Mutating a minibinder against S-adenosylmethionine decarboxylase proenzyme

The target was S-adenosylmethionine decarboxylase proenzyme from Bacteria candidate phyla.

Target sequence: MREQALGRHLIVEVFDADPSLLNDAQALEQLLLDAARAAHATVIQSVFHQFSPYGVSGVVVIAESHLAIHTWPEYGYAAIDIFTCGPKMDLDAAIEVIRAGLGGRIFQIEIRRGQGVQSFQCAVGA

Starting binder sequence: SEEEAKKIIESWIEEGKEFMERVFEAAMKLSPDKEYAINQIIEHVGEGVGLFISMKIRRLLKKLEEEEQ

A model of the two together, with the target as the first chain:
Amino acid sequence: MREQALGRHLIVEVFDADPSLLNDAQALEQLLLDAARAAHATVIQSVFHQFSPYGVSGVVVIAESHLAIHTWPEYGYAAIDIFTCGPKMDLDAAIEVIRAGLGGRIFQIEIRRGQGVQSFQCAVGA
Amino acid sequence: SEEEAKKIIESWIEEGKEFMERVFEAAMKLSPDKEYAINQIIEHVGEGVGLFISMKIRRLLKKLEEEEQ
Repeated sequence: MREQALGRHLIVEVFDADPSLLNDAQALEQLLLDAARAAHATVIQSVFHQFSPYGVSGVVVIAESHLAIHTWPEYGYAAIDIFTCGPKMDLDAAIEVIRAGLGGRIFQIEIRRGQGVQSFQCAVGA
Repeated sequence: SEEEAKKIIESWIEEGKEFMERVFEAAMKLSPDKEYAINQIIEHVGEGVGLFISMKIRRLLKKLEEEEQ
């Protein structure tokens, strides 16, 4: 297959995770930053918010797009998505960091976005 | 109470709005020629926030029903 995908979108669901961790915005921010580093992403900025009384939403903006998380501590559940338009990211390494950090059961699907598109403006820098 | 629930829902909506404004500002630190990457951030983070808030609202409404029984 020589056709180039413009982006890889990994959808990750985590079940039976520790509710205390899922309600800890600082810990989740560190976890996603570690996942981004393991995937060799260039981190631009992270934005995390602790919802009252519980639940976290966050994003790590990377040069190639993002890693995002939304948590429901009351269900032990987190929804994570990782989008990259660069070929250099090691998504398996990112998943392993998330798995080790959250525990629980992980279900994942990768979607290849923009397969066959002639032009695409997701380039890093220059 | 119903009055308390309304105030809680309104606060979640405001929290979501403020979060998305911060997300937008962060996404705009990517150069303007990375429109696709910026759009993916806004789309998928926004979708997650919407689902997140709607599920919180549903749980709150279920608790109100239980209190009335």

All structures and binding effects described here were computed, and none was checked by experiment.

1. The first round mutated A to I at position 26, in the binder's first helix, where the alanine rested against target Q45. The mutation was predicted to be harmful, so the starting design remained the baseline. The variant could not be placed reliably on the target. Isoleucine is bulkier than alanine and less comfortable in a helix, and either property could have been responsible.

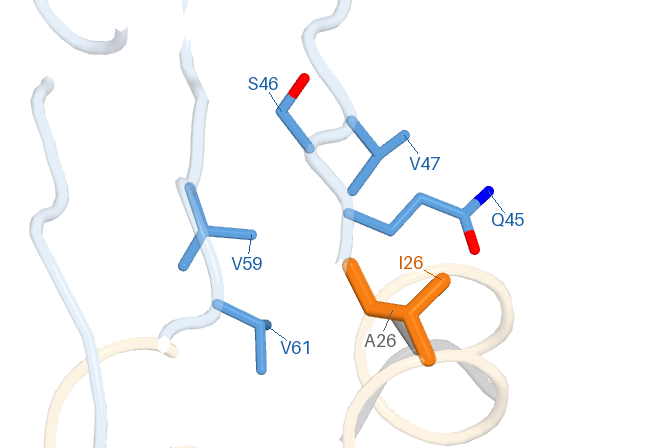
A to I at binder position 26 near target Q45, V47 and V59, with the old side chain in gray, the new one in orange and target residues in blue. Each close-up shows one of several predicted models, with close polar atoms joined by dashes; some don't hold up in repeat predictions, and the text doesn't count them.

2. This round combined R to H at position 22 with Q to H at position 40. In the first helix, binder R22 lay against target V47 and hydrogen-bonded to the backbone of target F48, while Q40 in the second helix contacted target F83. The result was a much poorer predicted binder and was dropped. No dependable binding geometry emerged. Histidine may have lacked the reach or flexibility of the original side chains, but the two effects could not be separated.

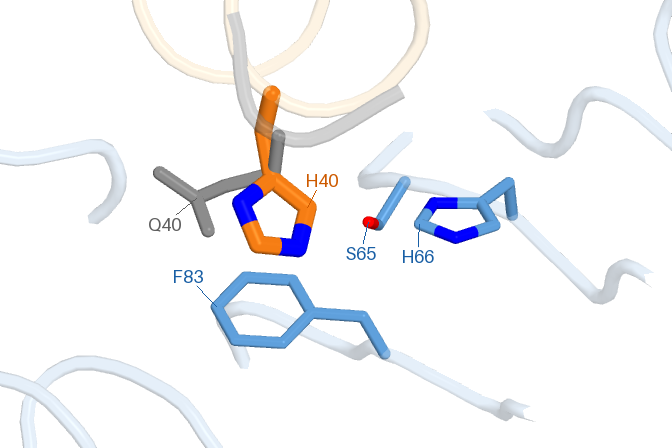
Q to H at binder position 40, with target S65, H66 and F83.

3. Next came V to Y at position 49, a second-helix site that only grazed target S57 and H70. This was predicted to be harmful and was not kept. The tyrosine reached target F51 and binder H44 picked up target F83, but binder F19 lost its contact with target F48. The large ring may have shifted the binder enough to disturb the fit of the first helix.

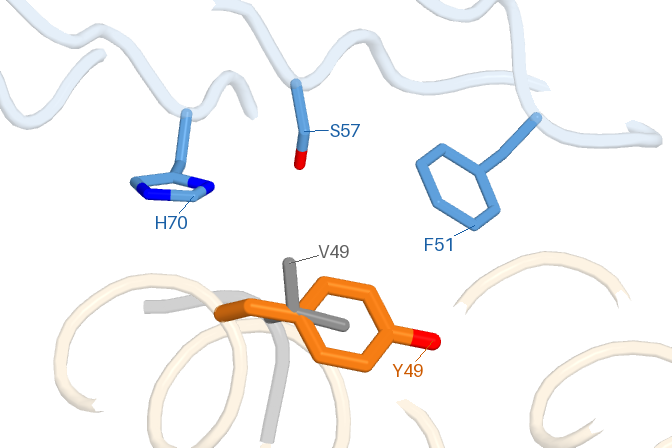
V to Y at binder position 49, with target F51, S57 and H70.

4. The mutations here were K to E at position 29, L to Y at 30, Q to M at 40 and R to K at 59. Binder K29 had hydrogen-bonded to target Q45, and L30, in the loop between the helices, had leaned on target V61 and A63. Binder Q40 had touched target F83, and R59 had formed a salt bridge with target E74. The combination was predicted to be very harmful and was discarded. With no trustworthy complex to inspect, crowding by the tyrosine and weakened polar contacts were both only possibilities.

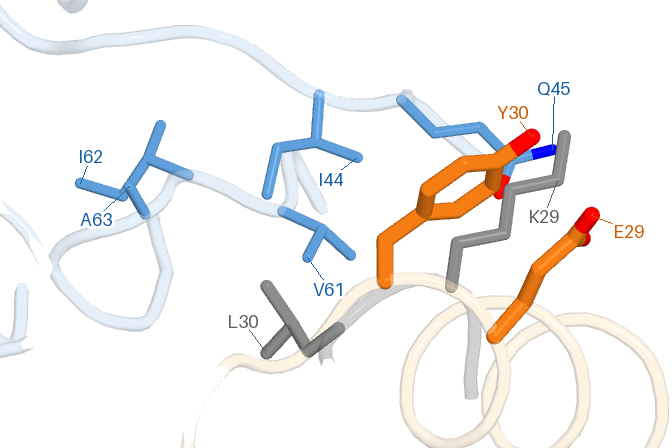
L to Y at binder position 30 and K to E at 29, with target I44, Q45, V61 and A63.

5. A to K at position 27 was paired with Y to M at position 36. Binder A27 in the first helix brushed target V61, and Y36 in the second sat against target F83 and F120. The pair made a far poorer predicted binder, leaving the baseline unchanged. Its position on the target was uncertain. A long, charged lysine would plausibly fit badly beside a nonpolar valine, although that mutation was never tried alone.

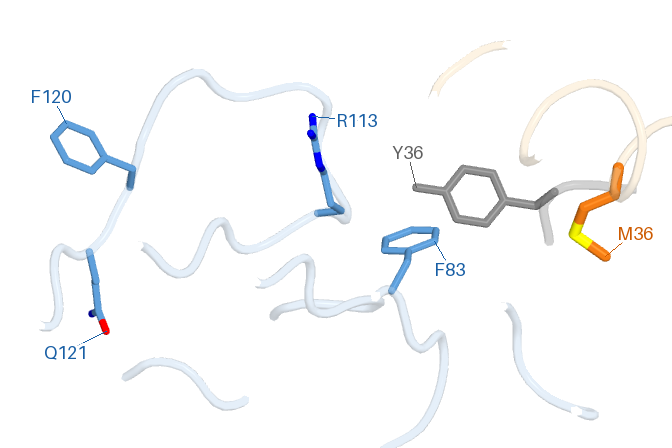
Y to M at binder position 36, with target F83, R113 and F120.

6. This round changed H to I at position 44, in the second helix, where the histidine contacted target H9 and H66. The mutation was predicted to be harmless but offered no clear gain and was not adopted. Isoleucine kept those neighbors and added target F83, while binder A37 lost its backbone hydrogen bond to target S65. The site apparently accepted nonpolar bulk as readily as a histidine ring.

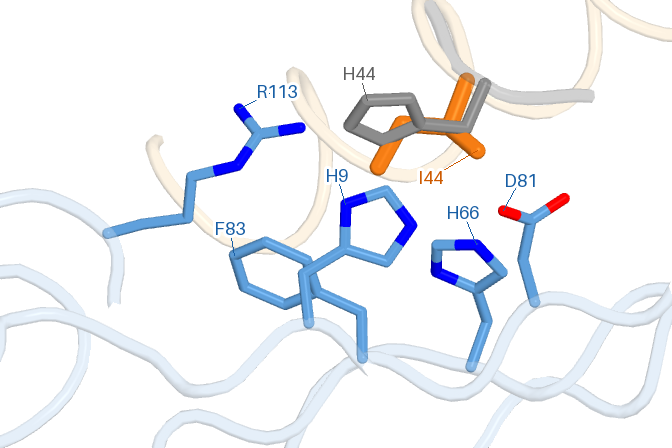
H to I at binder position 44, with target H9, H66 and F83.

7. The mutation was I to Q at position 8, early in the first helix, where the isoleucine had no consistent contact with the target. It was predicted to be helpful, and the variant became the baseline. The glutamine made only glancing contact with target S52, too little to explain the gain. A polar, helix-friendly residue may simply have suited this peripheral position better.

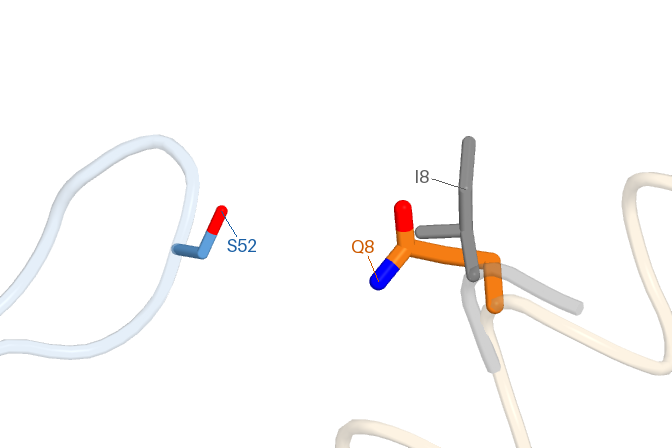
I to Q at binder position 8, with target S52.

8. With binder Q8 in place, R to K at position 22 altered the side chain that touched target V47 and hydrogen-bonded to the backbone of target F48. Predicted binding was essentially unchanged, and the baseline kept its arginine. Lysine preserved the contact with target V47 but not the hydrogen bond, which suggested that the bond was dispensable when a long, positively charged side chain remained.

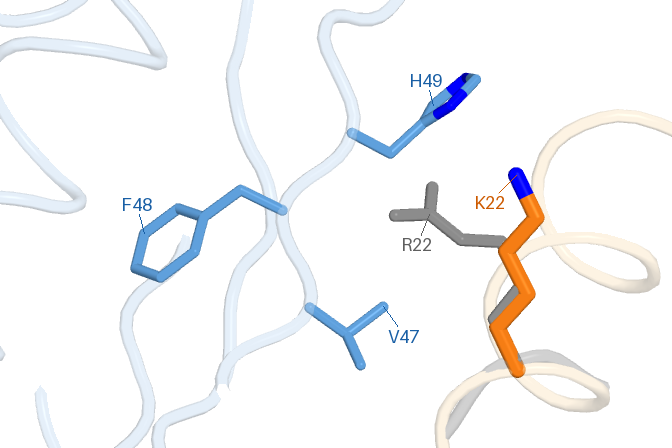
R to K at binder position 22, with target V47, F48 and H49.

9. Next was I to W at position 41, a second-helix residue nestled against target V61, S65 and H66. The variant was a much poorer predicted binder and was set aside. Modeling found no convincing bound arrangement. Because this was a lone mutation, the loss could be assigned to the tryptophan, most likely because its rigid double ring needed more room than the site offered.

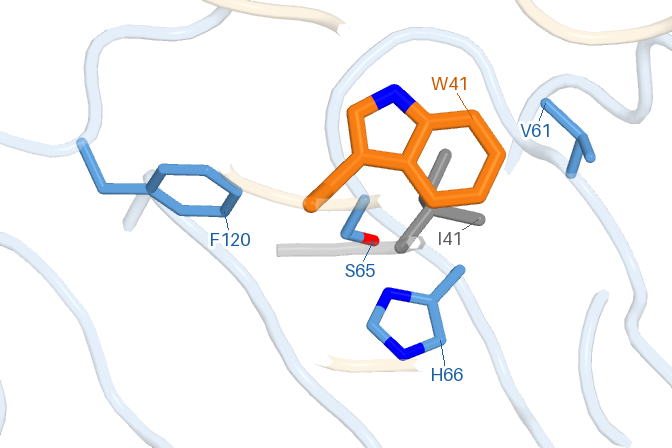
I to W at binder position 41, with target V61, S65, H66 and F120.

10. This round made Q to H at position 8, W to Q at 12, D to T at 33 and Y to M at 36. Binder Q8 had grazed target S52, and W12 had hydrogen-bonded to that residue's backbone. In the binder's loop, D33 had skimmed target Q121 and C122, while Y36 in this baseline lay against target L6, F83 and C85. Together the mutations were predicted to be harmful, and none was kept. Binder H8 and Q12 preserved the old interactions, T33 had no lasting contact, and M36 traded target C85 for F120. Binder K56 also lost a salt bridge to target E74. That may have contributed, but no single mutation could be blamed.

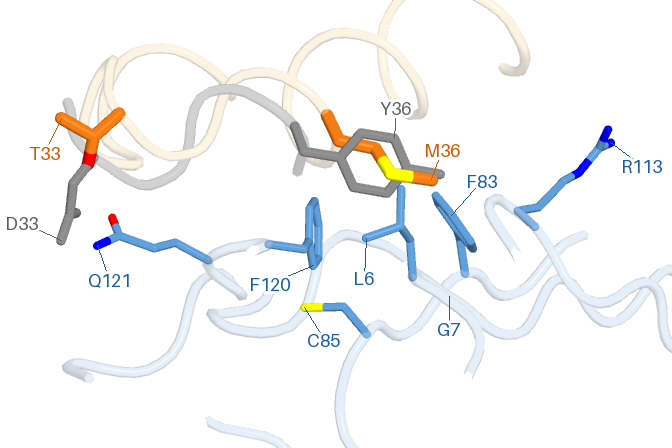
Y to M at binder position 36 and D to T at 33, with target L6, F83, C85, F120 and Q121.

11. E to F at position 15 came with G to Q at position 48. Binder E15 in the first helix hydrogen-bonded to target H49 and the backbone of S52, and rested on target F51. Binder G48 in the second helix just reached target H70. The pair was predicted to be very harmful and was dropped. No reliable complex was obtained. Phenylalanine cannot make glutamate's side-chain hydrogen bonds, which offered one explanation, though the glutamine could also have played a part.

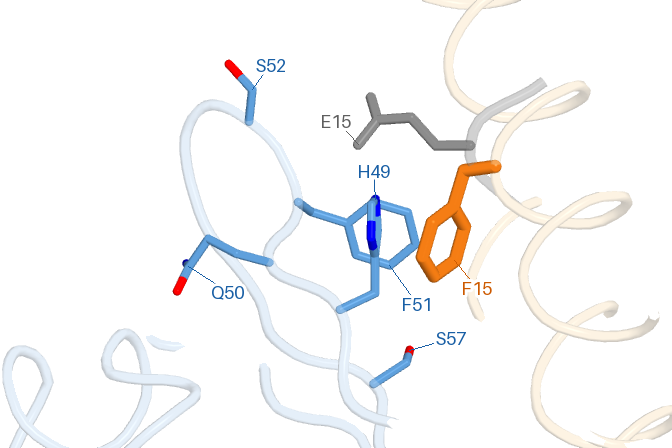
E to F at binder position 15, with target H49, F51 and S52.

12. A to M at position 37 came with G to E at position 48, both in the second helix. Binder A37 touched target S65 and hydrogen-bonded to it through its own backbone, while G48 had only faint contact with target H70. This gave a better predicted binder, and both mutations entered the baseline. Binder M37 gave up the hydrogen bond but spread across target E64, S65 and C122. Binder E48 lay against target H70 and hydrogen-bonded to it, despite the like charge of target D81 nearby. Elsewhere, binder V23 gained target V47, and binder I53 and K56 gained target F51. Binder E15 lost its bond to target S52, and Y36 lost target L6 and F83. The longer side chains probably filled unused space, although their separate contributions were unknown.

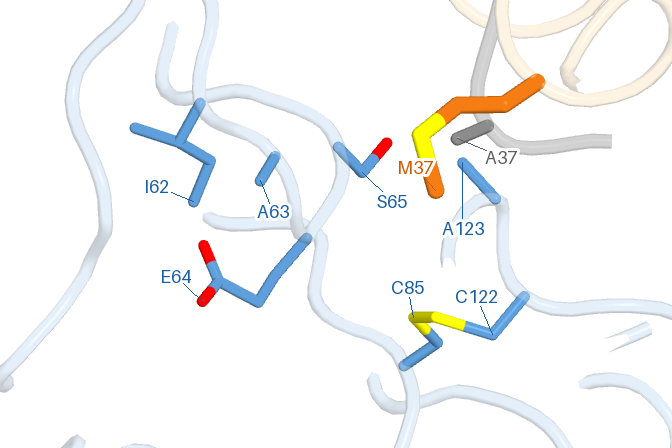
A to M at binder position 37, with target E64, S65 and C122.

13. The mutations were E to Q at position 15, E to A at 21, Y to D at 36 and L to F at 51. Binder E15 hydrogen-bonded to target H49 and contacted both it and F51, Y36 touched target F120, and E21 and L51 had no persistent target partners. The set was predicted to be helpful and was carried forward whole. Binder Q15 kept the glutamate's contacts, while A21, D36 and F51 made no stable ones. Binder K34 lost target A123, and M55 lost target W72. The contacts did not explain the improvement, but it suggested that neither a charge at 15 nor a ring at 36 was required.

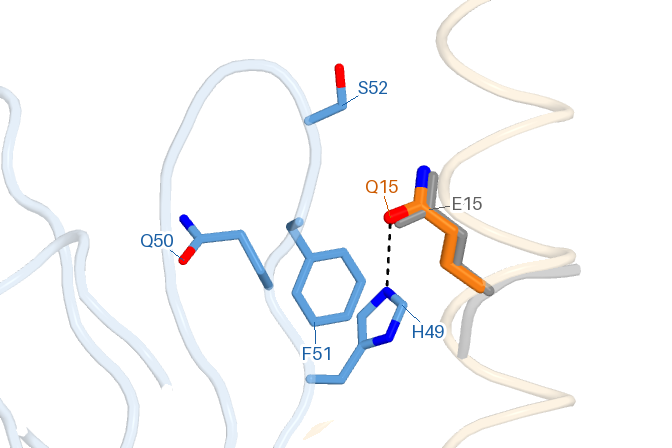
E to Q at binder position 15, with target H49, F51 and S52.

14. This round introduced G to L at position 16, F to S at 19, M to I at 37 and R to N at 59. In the first helix, binder G16 brushed target F51, and F19 covered target strand residues V47, F48, H49, S57, G58 and V59. Binder M37 contacted target A63, E64 and S65, and R59 now hydrogen-bonded to target Y75. The variant was a far poorer predicted binder and was discarded. Its binding mode was unresolved. Removing the broad contact of binder F19 was a likely cause, though the other mutations could have contributed.

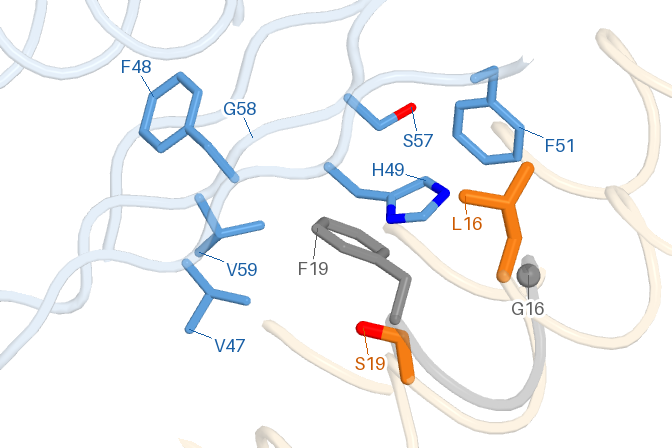
F to S at binder position 19 and G to L at 16, overlaid on the baseline's pose, with target V47, H49, F51 and V59.

15. R to E at position 58 reversed the charge of a second-helix residue that had no regular contact with the target. The effect was predicted to be neutral, so the baseline stood. The glutamate also stayed clear of the target, although binder M55 regained its contact with target W72. Charge seemed to matter little at this site.

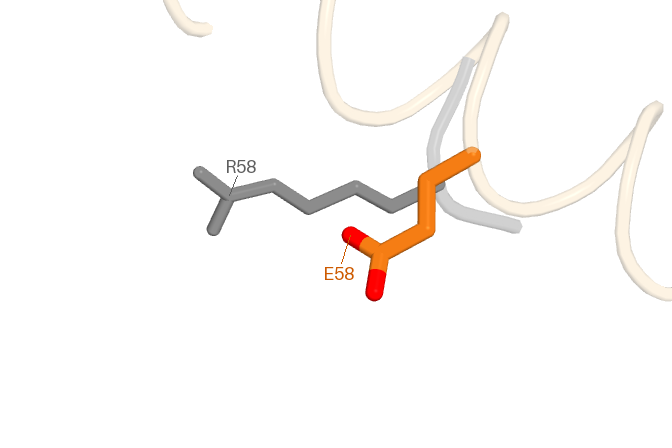
R to E at binder position 58, with no target residue near enough to draw.

16. V to I at position 49 slightly enlarged a side chain that lightly touched target H70. It was predicted to be harmless, without a clear benefit, and valine was retained. Like the tyrosine in round 3, isoleucine reached target F51 while binder F19 lost target F48. That exchange alone therefore seemed insufficient to explain the tyrosine's penalty. Its size or hydroxyl group was a likelier cause, although the baselines differed.

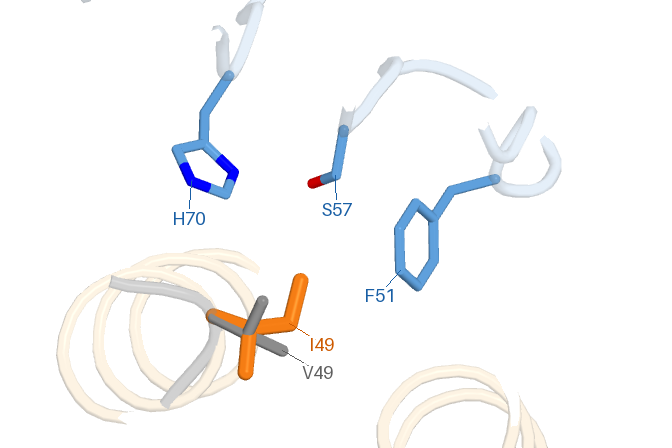
V to I at binder position 49, with target F51, S57 and H70.

17. This round combined G to Y at position 16, L to F at 30, M to F at 37 and F to N at 52. Binder G16 grazed target F51, L30 sat against target I44 and V61, and M37 lay along target A63, E64 and S65. Binder F52 in the second helix was lodged among target F51, G55, H70 and W72. The set was predicted to be very harmful and was not kept. The variant had no well-defined placement. It may have suffered both from added rings where space was limited and from losing the ring at 52.

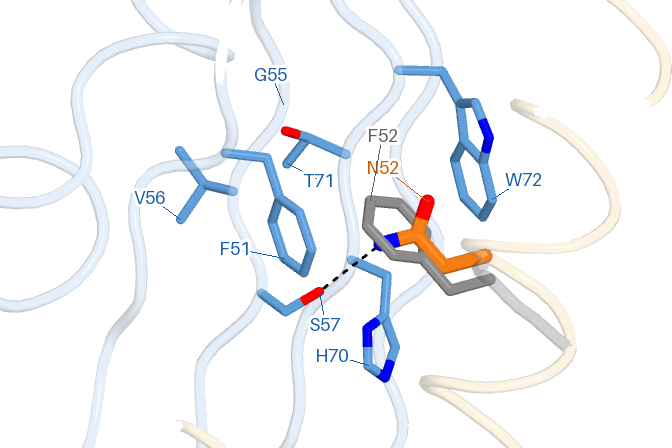
F to N at binder position 52, with target F51, G55, H70 and W72.

The best design was the baseline from round 13, a far better predicted binder than the start, with a confidently modeled interface. It carried I to Q at position 8, E to Q at 15, E to A at 21, Y to D at 36, A to M at 37, G to E at 48 and L to F at 51.

Final binder sequence: SEEEAKKQIESWIEQGKEFMARVFEAAMKLSPDKEDMINQIIEHVGEEVGFFISMKIRRLLKKLEEEEQ

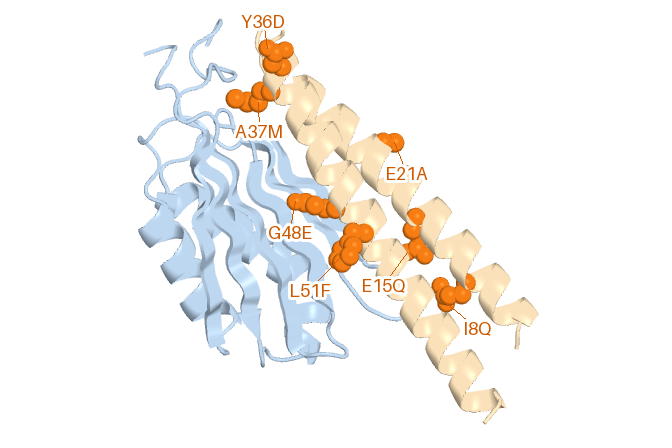
The whole final complex, with the target in pale blue, the binder in pale orange and side chains that differ from the start as orange spheres.

Overall, the predictions favored a binder that covered the target's strands with well-fitted nonpolar side chains. Aromatic rings at binder positions 19 and 52 carried broad contacts, the first around target V47, H49 and V59 and the second around target F51, H70 and W72, although each was replaced only alongside other mutations. Small or medium aliphatic residues at 23, 26, 30, 41 and 45 completed that surface. The favored design also paired a flexible methionine at 37, along the target's A63 to S65 loop, with a glutamate at 48 that bonded to target H70.

Around that core, the predictions favored glutamine at binder position 8 and retained hydrogen-bonding side chains at 12, 15, 29, 56 and 59, facing target S52, H49, Q45, Y54 and Y75 respectively. They tolerated lysine at 22, isoleucine at 44 or 49, and either charge at 58. The clearest thing to avoid was excess bulk at close-fitting sites, as with isoleucine at 26, tyrosine at 49 and especially tryptophan at 41.